# Shaping a minibinder against a DUF2158 domain-containing protein

Our target is a DUF2158 domain-containing protein from Comamonadaceae: MSQQAIIRGEVSFRVGDGMLMPIPDGPVDIELADDSVTLSWMEGHDAGSAAITRDEYERYVREGKIRLG

Our starting design is a minibinder of 79 residues: SKFNKEKLENKLRMVRHMYEILKRKGWSGRFIVIYPKNEEETEYGTVEFDISEYPEMIEAIKKLMKERGPSVSVVFYKN

Folding the sequences together gives this model.
Amino acid sequence: MSQQAIIRGEVSFRVGDGMLMPIPDGPVDIELADDSVTLSWMEGHDAGSAAITRDEYERYVREGKIRLG
Amino acid sequence: SKFNKEKLENKLRMVRHMYEILKRKGWSGRFIVIYPKNEEETEYGTVEFDISEYPEMIEAIKKLMKERGPSVSVVFYKN
């Protein structure tokens, strides 16, 4: 089951310890699993999806970078 | 060493969850698998799979994580 949220800047998924790939600002669907969160976006020129860890997700929510609902 | 079974299993669970979501949304498009080209992880390569090639992508992830280490990521872009 998906939930709507807003990416408010500087949310990325990490490639290993190095490269960060940005997730576009704006509306996003989120789906939680036990140890991961899948984000899906439609805004901008490229609709897409990426997964981050639950720890990363919770930090982004705490920091206000992902705003729920 | 580069290979870690637990990290592989965690990665595969994340990718499977992502795939199941994409199928429910009815999205067509491609996965981009991103992997380190060198041990210092200062260079990255990509390999693409259409969503219909999910089994092939899973095998590629297993191989890449074994050969290149755990720093493999997947993003999906809708057509």
């Amino acid at each position: 089951m998906s939930q709507q949220a807003i990416i408010r800047g500087e949310v990325s998924f990490r490639v290993g310890d190095g490269m960060l790939m940005p997730i576009p600002d704006g509306p996003v669907d989120i789906e939680l699993a036990d140890d991961s969160v899948t984000l899906s976006w439609m805004e901008g020129h490229d609709a897409g999806s990426a997964a981050i860890t639950r720890d990363e997700y919770e930090r982004y929510v705490r920091e206000g970078k992902i705003r729920l609902g | 060493s580069k290979f870690n079974k637990e990290k592989l299993e965690n990665k595969l669970r994340m990718v499977r969850h992502m795939y199941e979501i994409l199928k429910r949304k009815g999205w067509s498009g491609r996965f981009i698998v991103i992997y380190p080209k060198n041990e210092e992880e200062t260079e990255y390569g990509t390999v693409e799979f259409d969503i219909s090639e999910y089994p092939e992508m899973i095998e590629a992830i297993k191989k890449l994580m074994k050969e290149r280490g755990p720093s493999v990521s997947v993003v999906f872009y809708k057509n």

The site consists mostly of the target's strands. The binder's first helix lies across target T38, S49, A50 and A51, beside the acidic D29, D35 and E31. The binder's third strand pairs with the target backbone at A47 and S49, while side chains from its strands meet a hydrophobic patch around target F13 and V15.

Every structure and binding effect here is computed, not measured. Each round mutates the best design so far, which we call the current lead, and mutated positions always belong to the binder.

## Round 1: Position 71

The variant with S to G at position 71 is predicted to enhance affinity. Binder S71, in a loop, only grazes target V15, G16 and D17, whereas G71 makes a backbone hydrogen bond with target G16. Glycine allows backbone angles that other residues find costly, which may let the two loops meet. We carry this mutation forward.

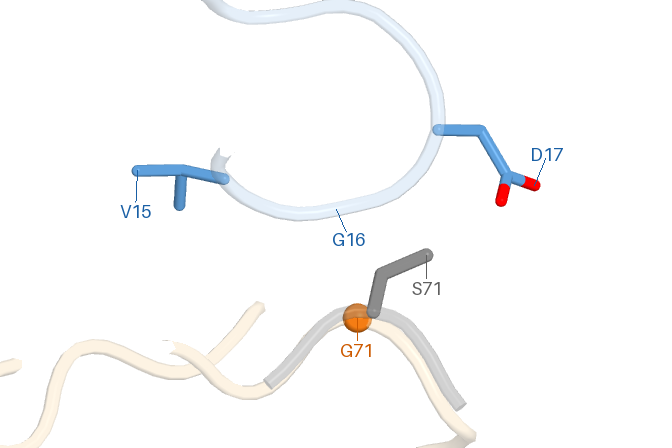
S to G at position 71, with the old residue in gray, the new one in orange, and target V15, G16 and D17 in blue. Each close-up shows one of several predicted models, with close polar atoms joined by dashes; a bond that most other predictions lack is treated as absent in the text.

## Round 2: Positions 34 and 76

Here we assess I to Y at position 34 with F to Q at position 76, and predicted binding is far weaker than the current lead's. Binder I34 rests against target V15, and binder F76 pairs backbones with target S49. The variant cannot be placed reliably on the target, so its contacts are unknown. Making both strand positions more polar might disturb the binder's own sheet. The lead stays.

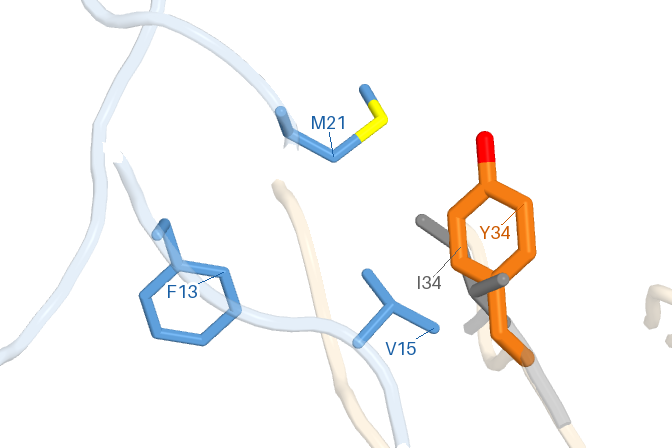
I to Y at position 34, with target F13, V15 and M21.

## Round 3: Positions 17 and 25

We try H to N at position 17 and K to N at position 25, and modelled binding drops. On the helix, binder H17 lies against target E31 and A33 and hydrogen-bonds to T38, while binder K25 forms a salt bridge with target D29. N17 hardly reaches the surface, and N25 has no lasting contact. Either loss could matter, and new contacts from binder E41 to target G16 and D17 do not compensate. We keep neither mutation.

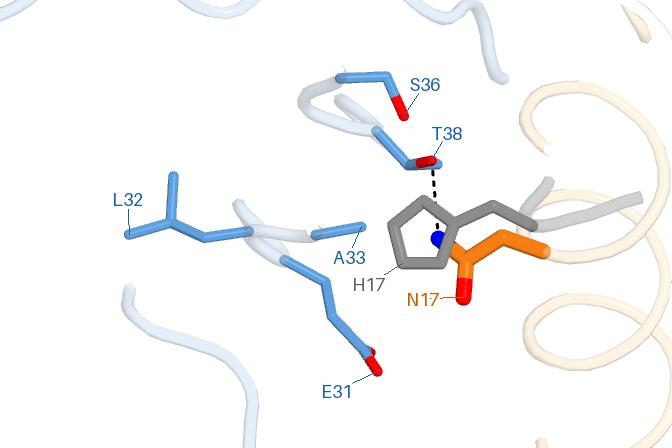
H to N at position 17, near target E31, A33 and T38.

## Round 4: Positions 10 and 24

The variant with N to L at position 10 and R to E at position 24 is computed to raise affinity. Binder N10 has no stable partner, but L10 leans against target D35, and nearby binder M14 now reaches target T53. Meanwhile, E24 gives up the salt bridge from binder R24 to target E31. The added packing may outweigh that loss, though we cannot credit either mutation separately. Both enter the current lead.

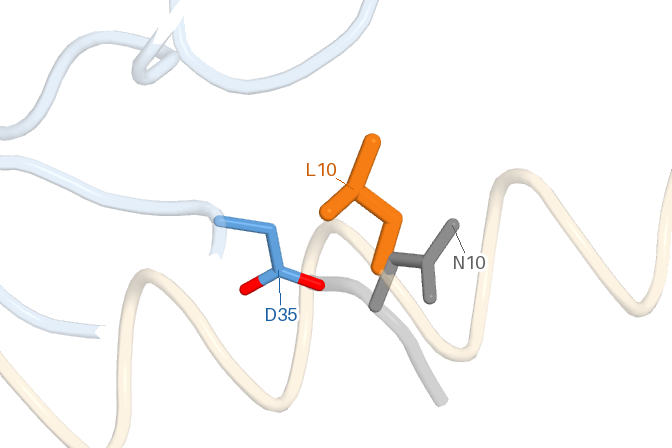
N to L at position 10, beside target D35.

## Round 5: Positions 13 and 72

Next comes R to Y at position 13 with V to L at position 72, and binding is expected to be weaker than the lead's. Binder R13 forms a salt bridge with target D35. Y13 instead touches target A33, D35 and S36 and hydrogen-bonds to the backbone of D34. Binder L10 loses its contact with D35, and L72 loses valine's faint contact with target V15. Broader contact may be a poor trade for a charge pair on this acidic loop. The lead stands.

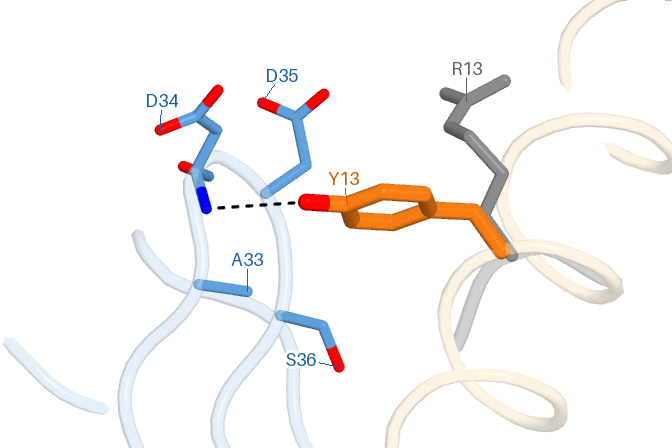
R to Y at position 13, with target A33, D34, D35 and S36.

## Round 6: Positions 17 and 34

We try H to T at position 17 and I to F at position 34, and binding falls in the model. The short T17 only skims target A33, S36 and T38, without histidine's hydrogen bond. Binder I34, which touches target M21 in this lead's model, gives way to a ring with no consistent partner. Binder S73 gains a hydrogen bond to the backbone of target V15, apparently too little to offset these losses. Neither mutation stays.

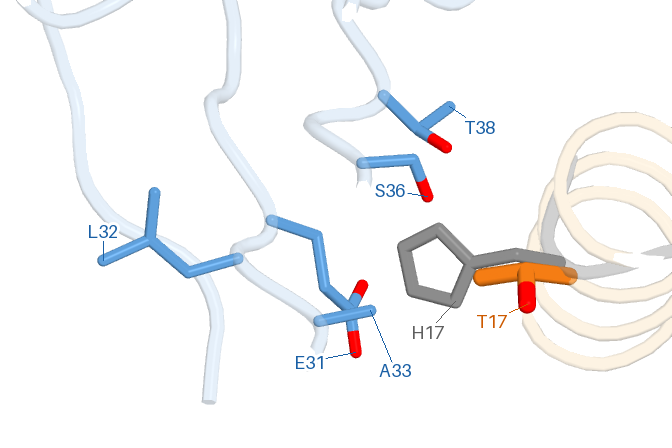
H to T at position 17, near target A33, S36 and T38.

## Round 7: Positions 27 and 76

The variant with W to V at position 27 and F to S at position 76 is predicted to lower affinity sharply. Binder W27 reaches from a loop to cover target M42, A47 and G48, and binder F76 pairs with the backbone of target S49. No trustworthy arrangement of the new complex emerges. Removing two large aromatic side chains could cost both interface packing and support for the fold. We keep the current lead.

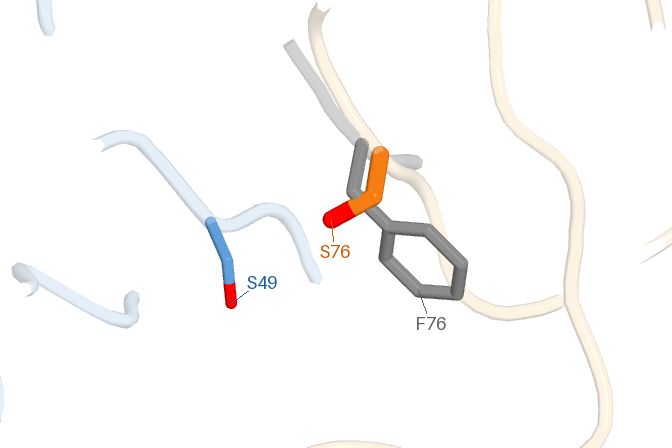
F to S at position 76, beside target S49.

## Round 8: Positions 10 and 17

Now consider L to R at position 10 with H to V at position 17, where computed binding is weaker than the lead's. Arginine might seem a natural partner for target D35, yet R10 only brushes D35 and T53, giving up leucine's packing. V17 still touches target A33 but loses E31 and the hydrogen bond to T38, which a valine side chain cannot make. Both mutations are set aside.

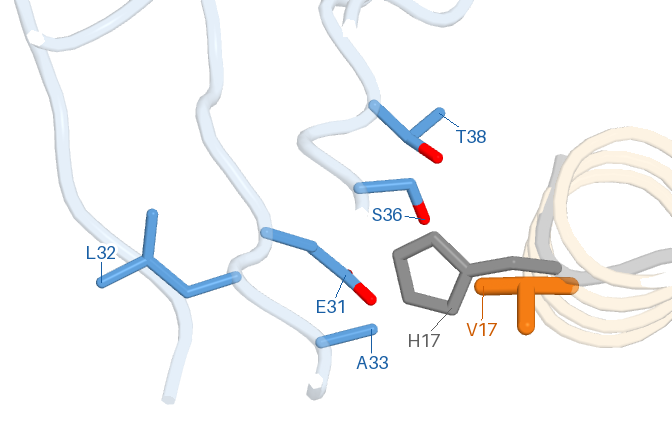
H to V at position 17, near target E31, A33 and T38.

## Round 9: Position 21

We try I to L at position 21, and predicted binding drops. Both residues sit against target E31 and T38, so the contacts alone do not explain it. Isoleucine branches next to the backbone and leucine one carbon farther out, which suggests that this spot on the helix is sensitive to shape. The lead is unchanged.

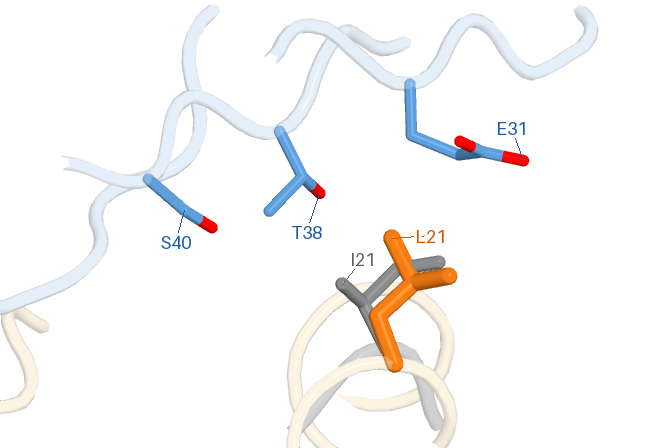
I to L at position 21, with target E31, T38 and S40.

## Round 10: Position 15

The variant with V to M at position 15 is expected to preserve affinity. The binder's V15 has no regular contact with the target, and the longer M15 only just reaches target A51. Binder M18 also picks up A51, but these additions seem to count for little. With no clear gain, we retain the current lead.

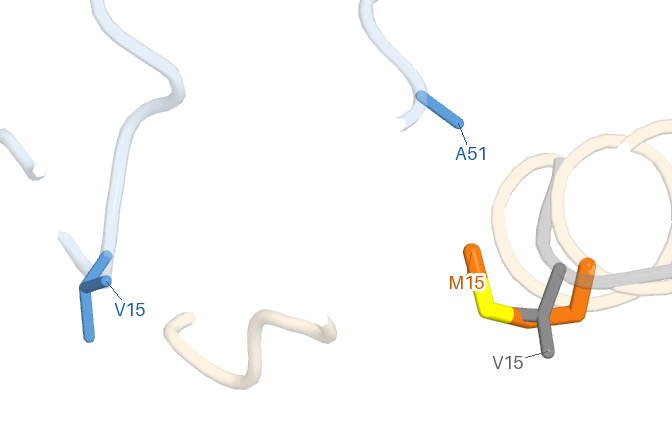
V to M at binder position 15, with the target's V15 and A51.

## Round 11: Positions 25 and 75

Here we assess K to T at position 25 with V to Y at position 75, and modelled binding is much weaker than the lead's. T25 loses lysine's salt bridge with target D29 and its contact with S40. On the third strand, binder V75 fits against target F13 and W41, while Y75 keeps only F13. Binder W27 also loses target A47. The missing charge, the bulky ring or both could be responsible, and we keep neither.

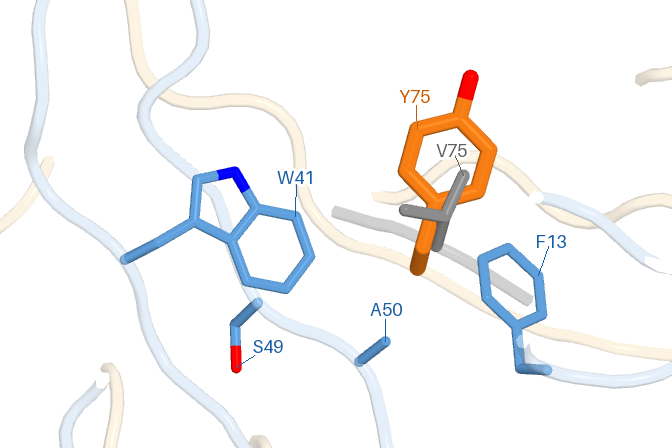
V to Y at position 75, near target F13 and W41.

## Round 12: Positions 21 and 73

We try I to V at position 21 and S to A at position 73, and binding rises in the model. V21 keeps isoleucine's branching and its contacts with target E31 and T38. Binder S73, here hydrogen-bonded to the backbone of target M19, becomes an alanine nestled against target F13 and V15. A methyl group plausibly suits that hydrophobic patch better than a hydroxyl, although valine may contribute too. Both join the current lead.

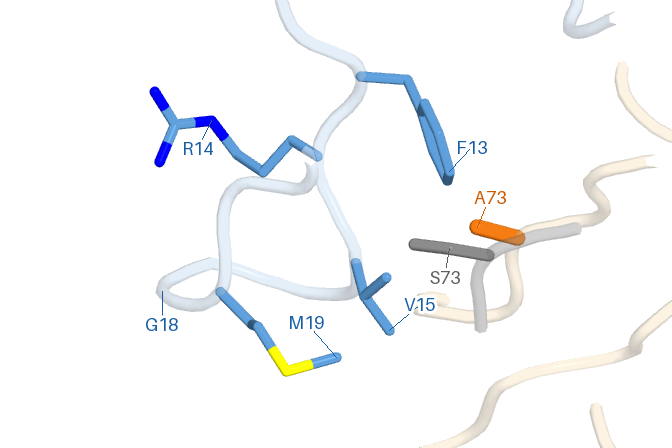
S to A at position 73, with target F13, V15 and M19.

## Round 13: Positions 21 and 73

The variant with V to A at position 21 and A to S at position 73 is computed to lower affinity. A21 still meets target E31 and T38, with less surface to offer. S73 hydrogen-bonds to the backbone of target R14 and touches V15, but loses F13. Binder V75 loses target W41, while binder W27 gains target S40. Poorer hydrophobic packing is a reasonable reading, and the lead stays.

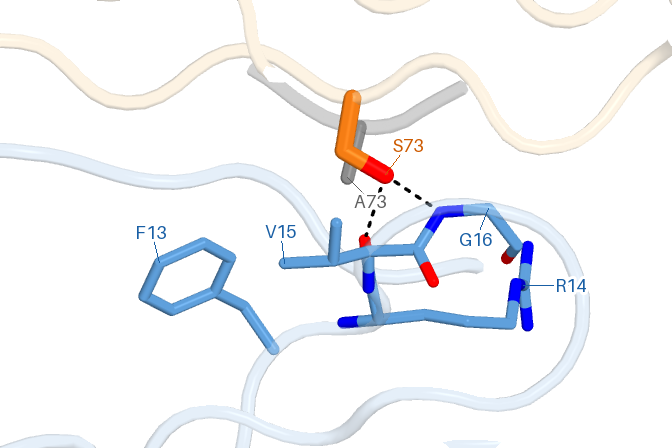
A to S at position 73, with target F13, R14 and V15.

## Round 14: Positions 17 and 21

Next is H to F at position 17 with V to Y at position 21, and predicted binding is weaker than the lead's. F17 spreads over target E31, L32, A33 and T38 but lacks histidine's hydrogen bond. Y21 keeps valine's partners and adds a hydrogen bond to target S40, which binder W27 now touches too. The missing bond to T38, or the bulk of two rings, may outweigh those gains. We leave this pair behind.

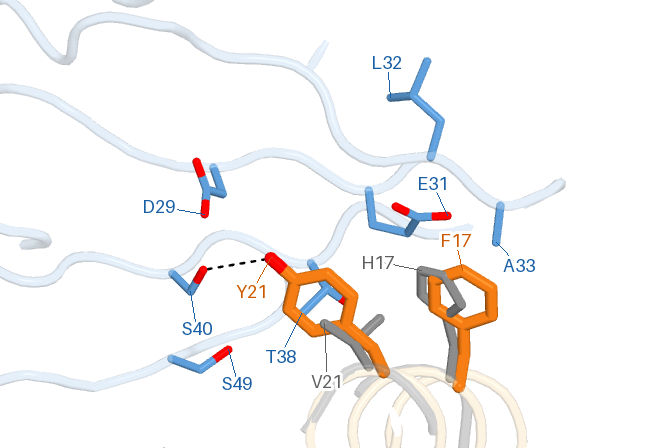
V to Y at position 21 and H to F at position 17, with target E31, A33, T38 and S40.

## Round 15: Positions 21 and 41

We try V to R at position 21 and E to L at position 41, and computed binding falls. R21 touches target E31 and T38 without forming a salt bridge. L41 removes a negative charge near target D17 and still touches it, but loses glutamate's hydrogen bond to the D17 backbone and its contact with target G16. Better charge matching on paper does not seem to be enough. The lead stands.

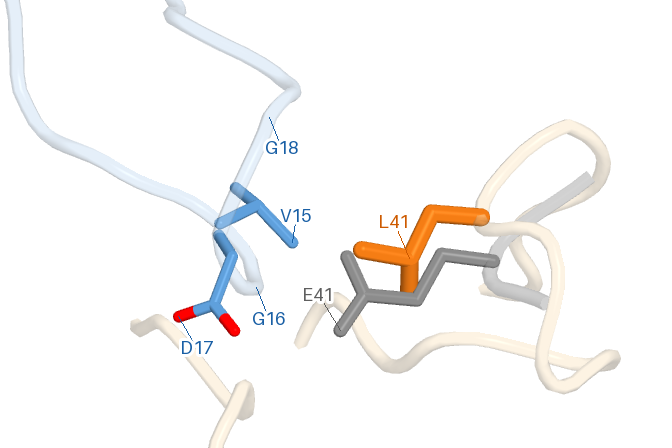
E to L at position 41, beside target G16 and D17.

## Round 16: Position 44

The variant with Y to F at position 44 is predicted to leave affinity about the same. From the binder's second strand, either ring lies against target V15 and M19, so the hydroxyl appears dispensable. Binder E41 loses its packing against target D17 at no evident cost. The current lead keeps Y44.

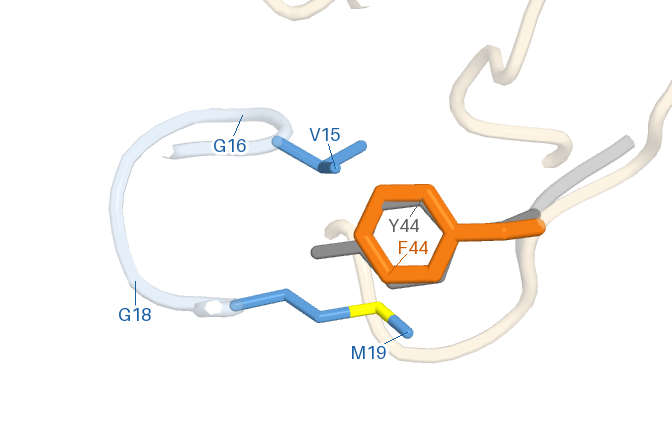
Y to F at position 44, with target V15 and M19.

## Round 17: Positions 41 and 44

Now we assess E to D at position 41 with Y to F at position 44, and expected binding is on par with the lead's. The shorter D41 loses packing against target G16 and D17, but keeps the hydrogen bond to the D17 backbone and stays near that residue's negative charge. F44 behaves as it does alone, suggesting that either acid serves at position 41. The lead is unchanged.

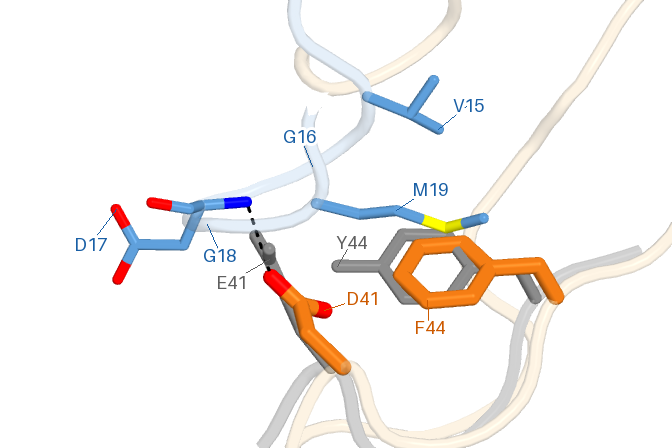
E to D at position 41 and Y to F at position 44, with target V15, D17 and M19.

## Round 18: Positions 21 and 74

We try V to M at position 21 and V to I at position 74, and modelled binding drops steeply. M21 still meets target E31 and T38, and position 74 only grazes target A50 either way. Binder V75 loses target W41, hinting that the larger side chains shift the fit, but the contacts hardly explain so large a fall. Neither mutation stays.

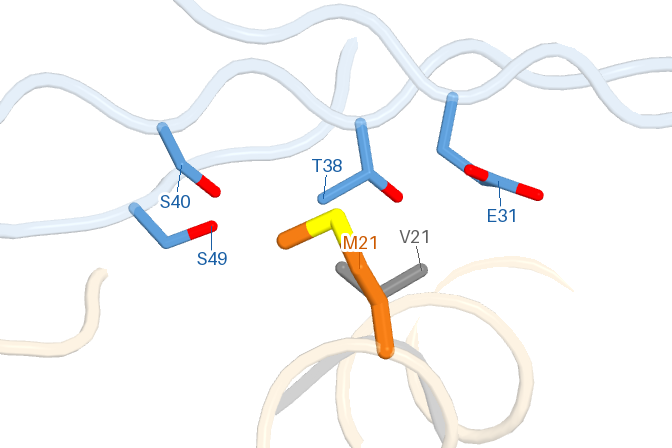
V to M at position 21, near target E31 and T38.

## Round 19: Positions 14 and 17

The variant with M to R at position 14 and H to R at position 17 is predicted to lower affinity greatly. Binder M14 nestles among target S36, A51, I52 and T53, and binder H17 hydrogen-bonds to target T38. The variant has no dependable placement on the target. Two long, charged side chains are probably hard to bury here, even with acids nearby. We keep the current lead.

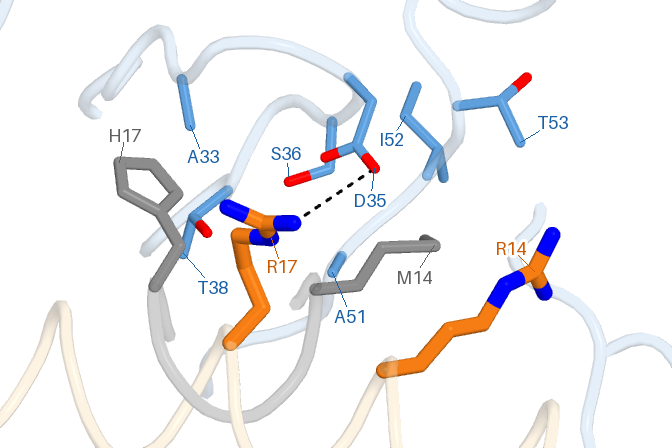
M to R at position 14 and H to R at position 17, with target S36, T38, A51 and I52.

## What this target wants from a binder

The best design overall comes from round 12: SKFNKEKLELKLRMVRHMYEVLKEKGWSGRFIVIYPKNEEETEYGTVEFDISEYPEMIEAIKKLMKERGPGVAVVFYKN

It carries N to L at position 10, I to V at position 21, R to E at position 24, S to G at position 71 and S to A at position 73. Its predicted binding is far better than the starting design's, and its interface is modelled with confidence.

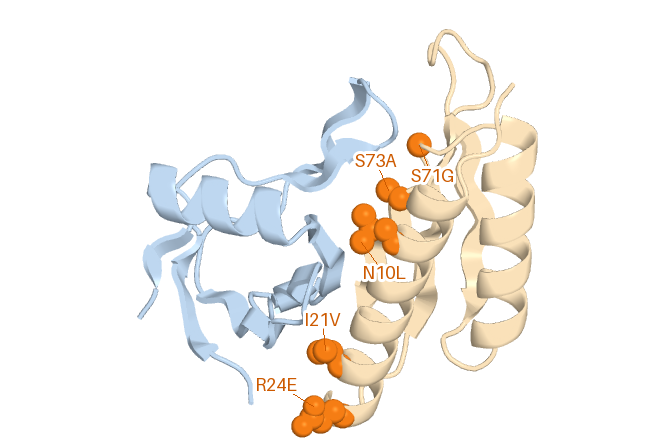
The final complex, with the target in pale blue, the binder in pale orange, and side chains that differ from the start as orange spheres.

Along the binder's helix, the predictions favor hydrophobic L10, M14 and M18, a compact, branched V21, and H17 to hydrogen-bond with target T38. Every replacement of H17 fares worse, though always alongside another mutation. Positive R13 and K25 flank these residues, pairing with target D35 and D29, and binder W27 covers target M42 and A47.

Along the binder's sheet and its loops, they favor G71 against target G16, and nonpolar I34, A73 and V75 around target F13. Binder F76 and K78 supply the backbone pairing. Position 44 accepts Y or F, and position 41 appears to accept either acid.

The predictions disfavor designs that strip out the large aromatics, give up the salt bridges from R13 or K25, put arginine in the middle of the helix face, or add bulk at positions 21 and 75. On this surface, a close fit appears to matter more than simply touching more of the target.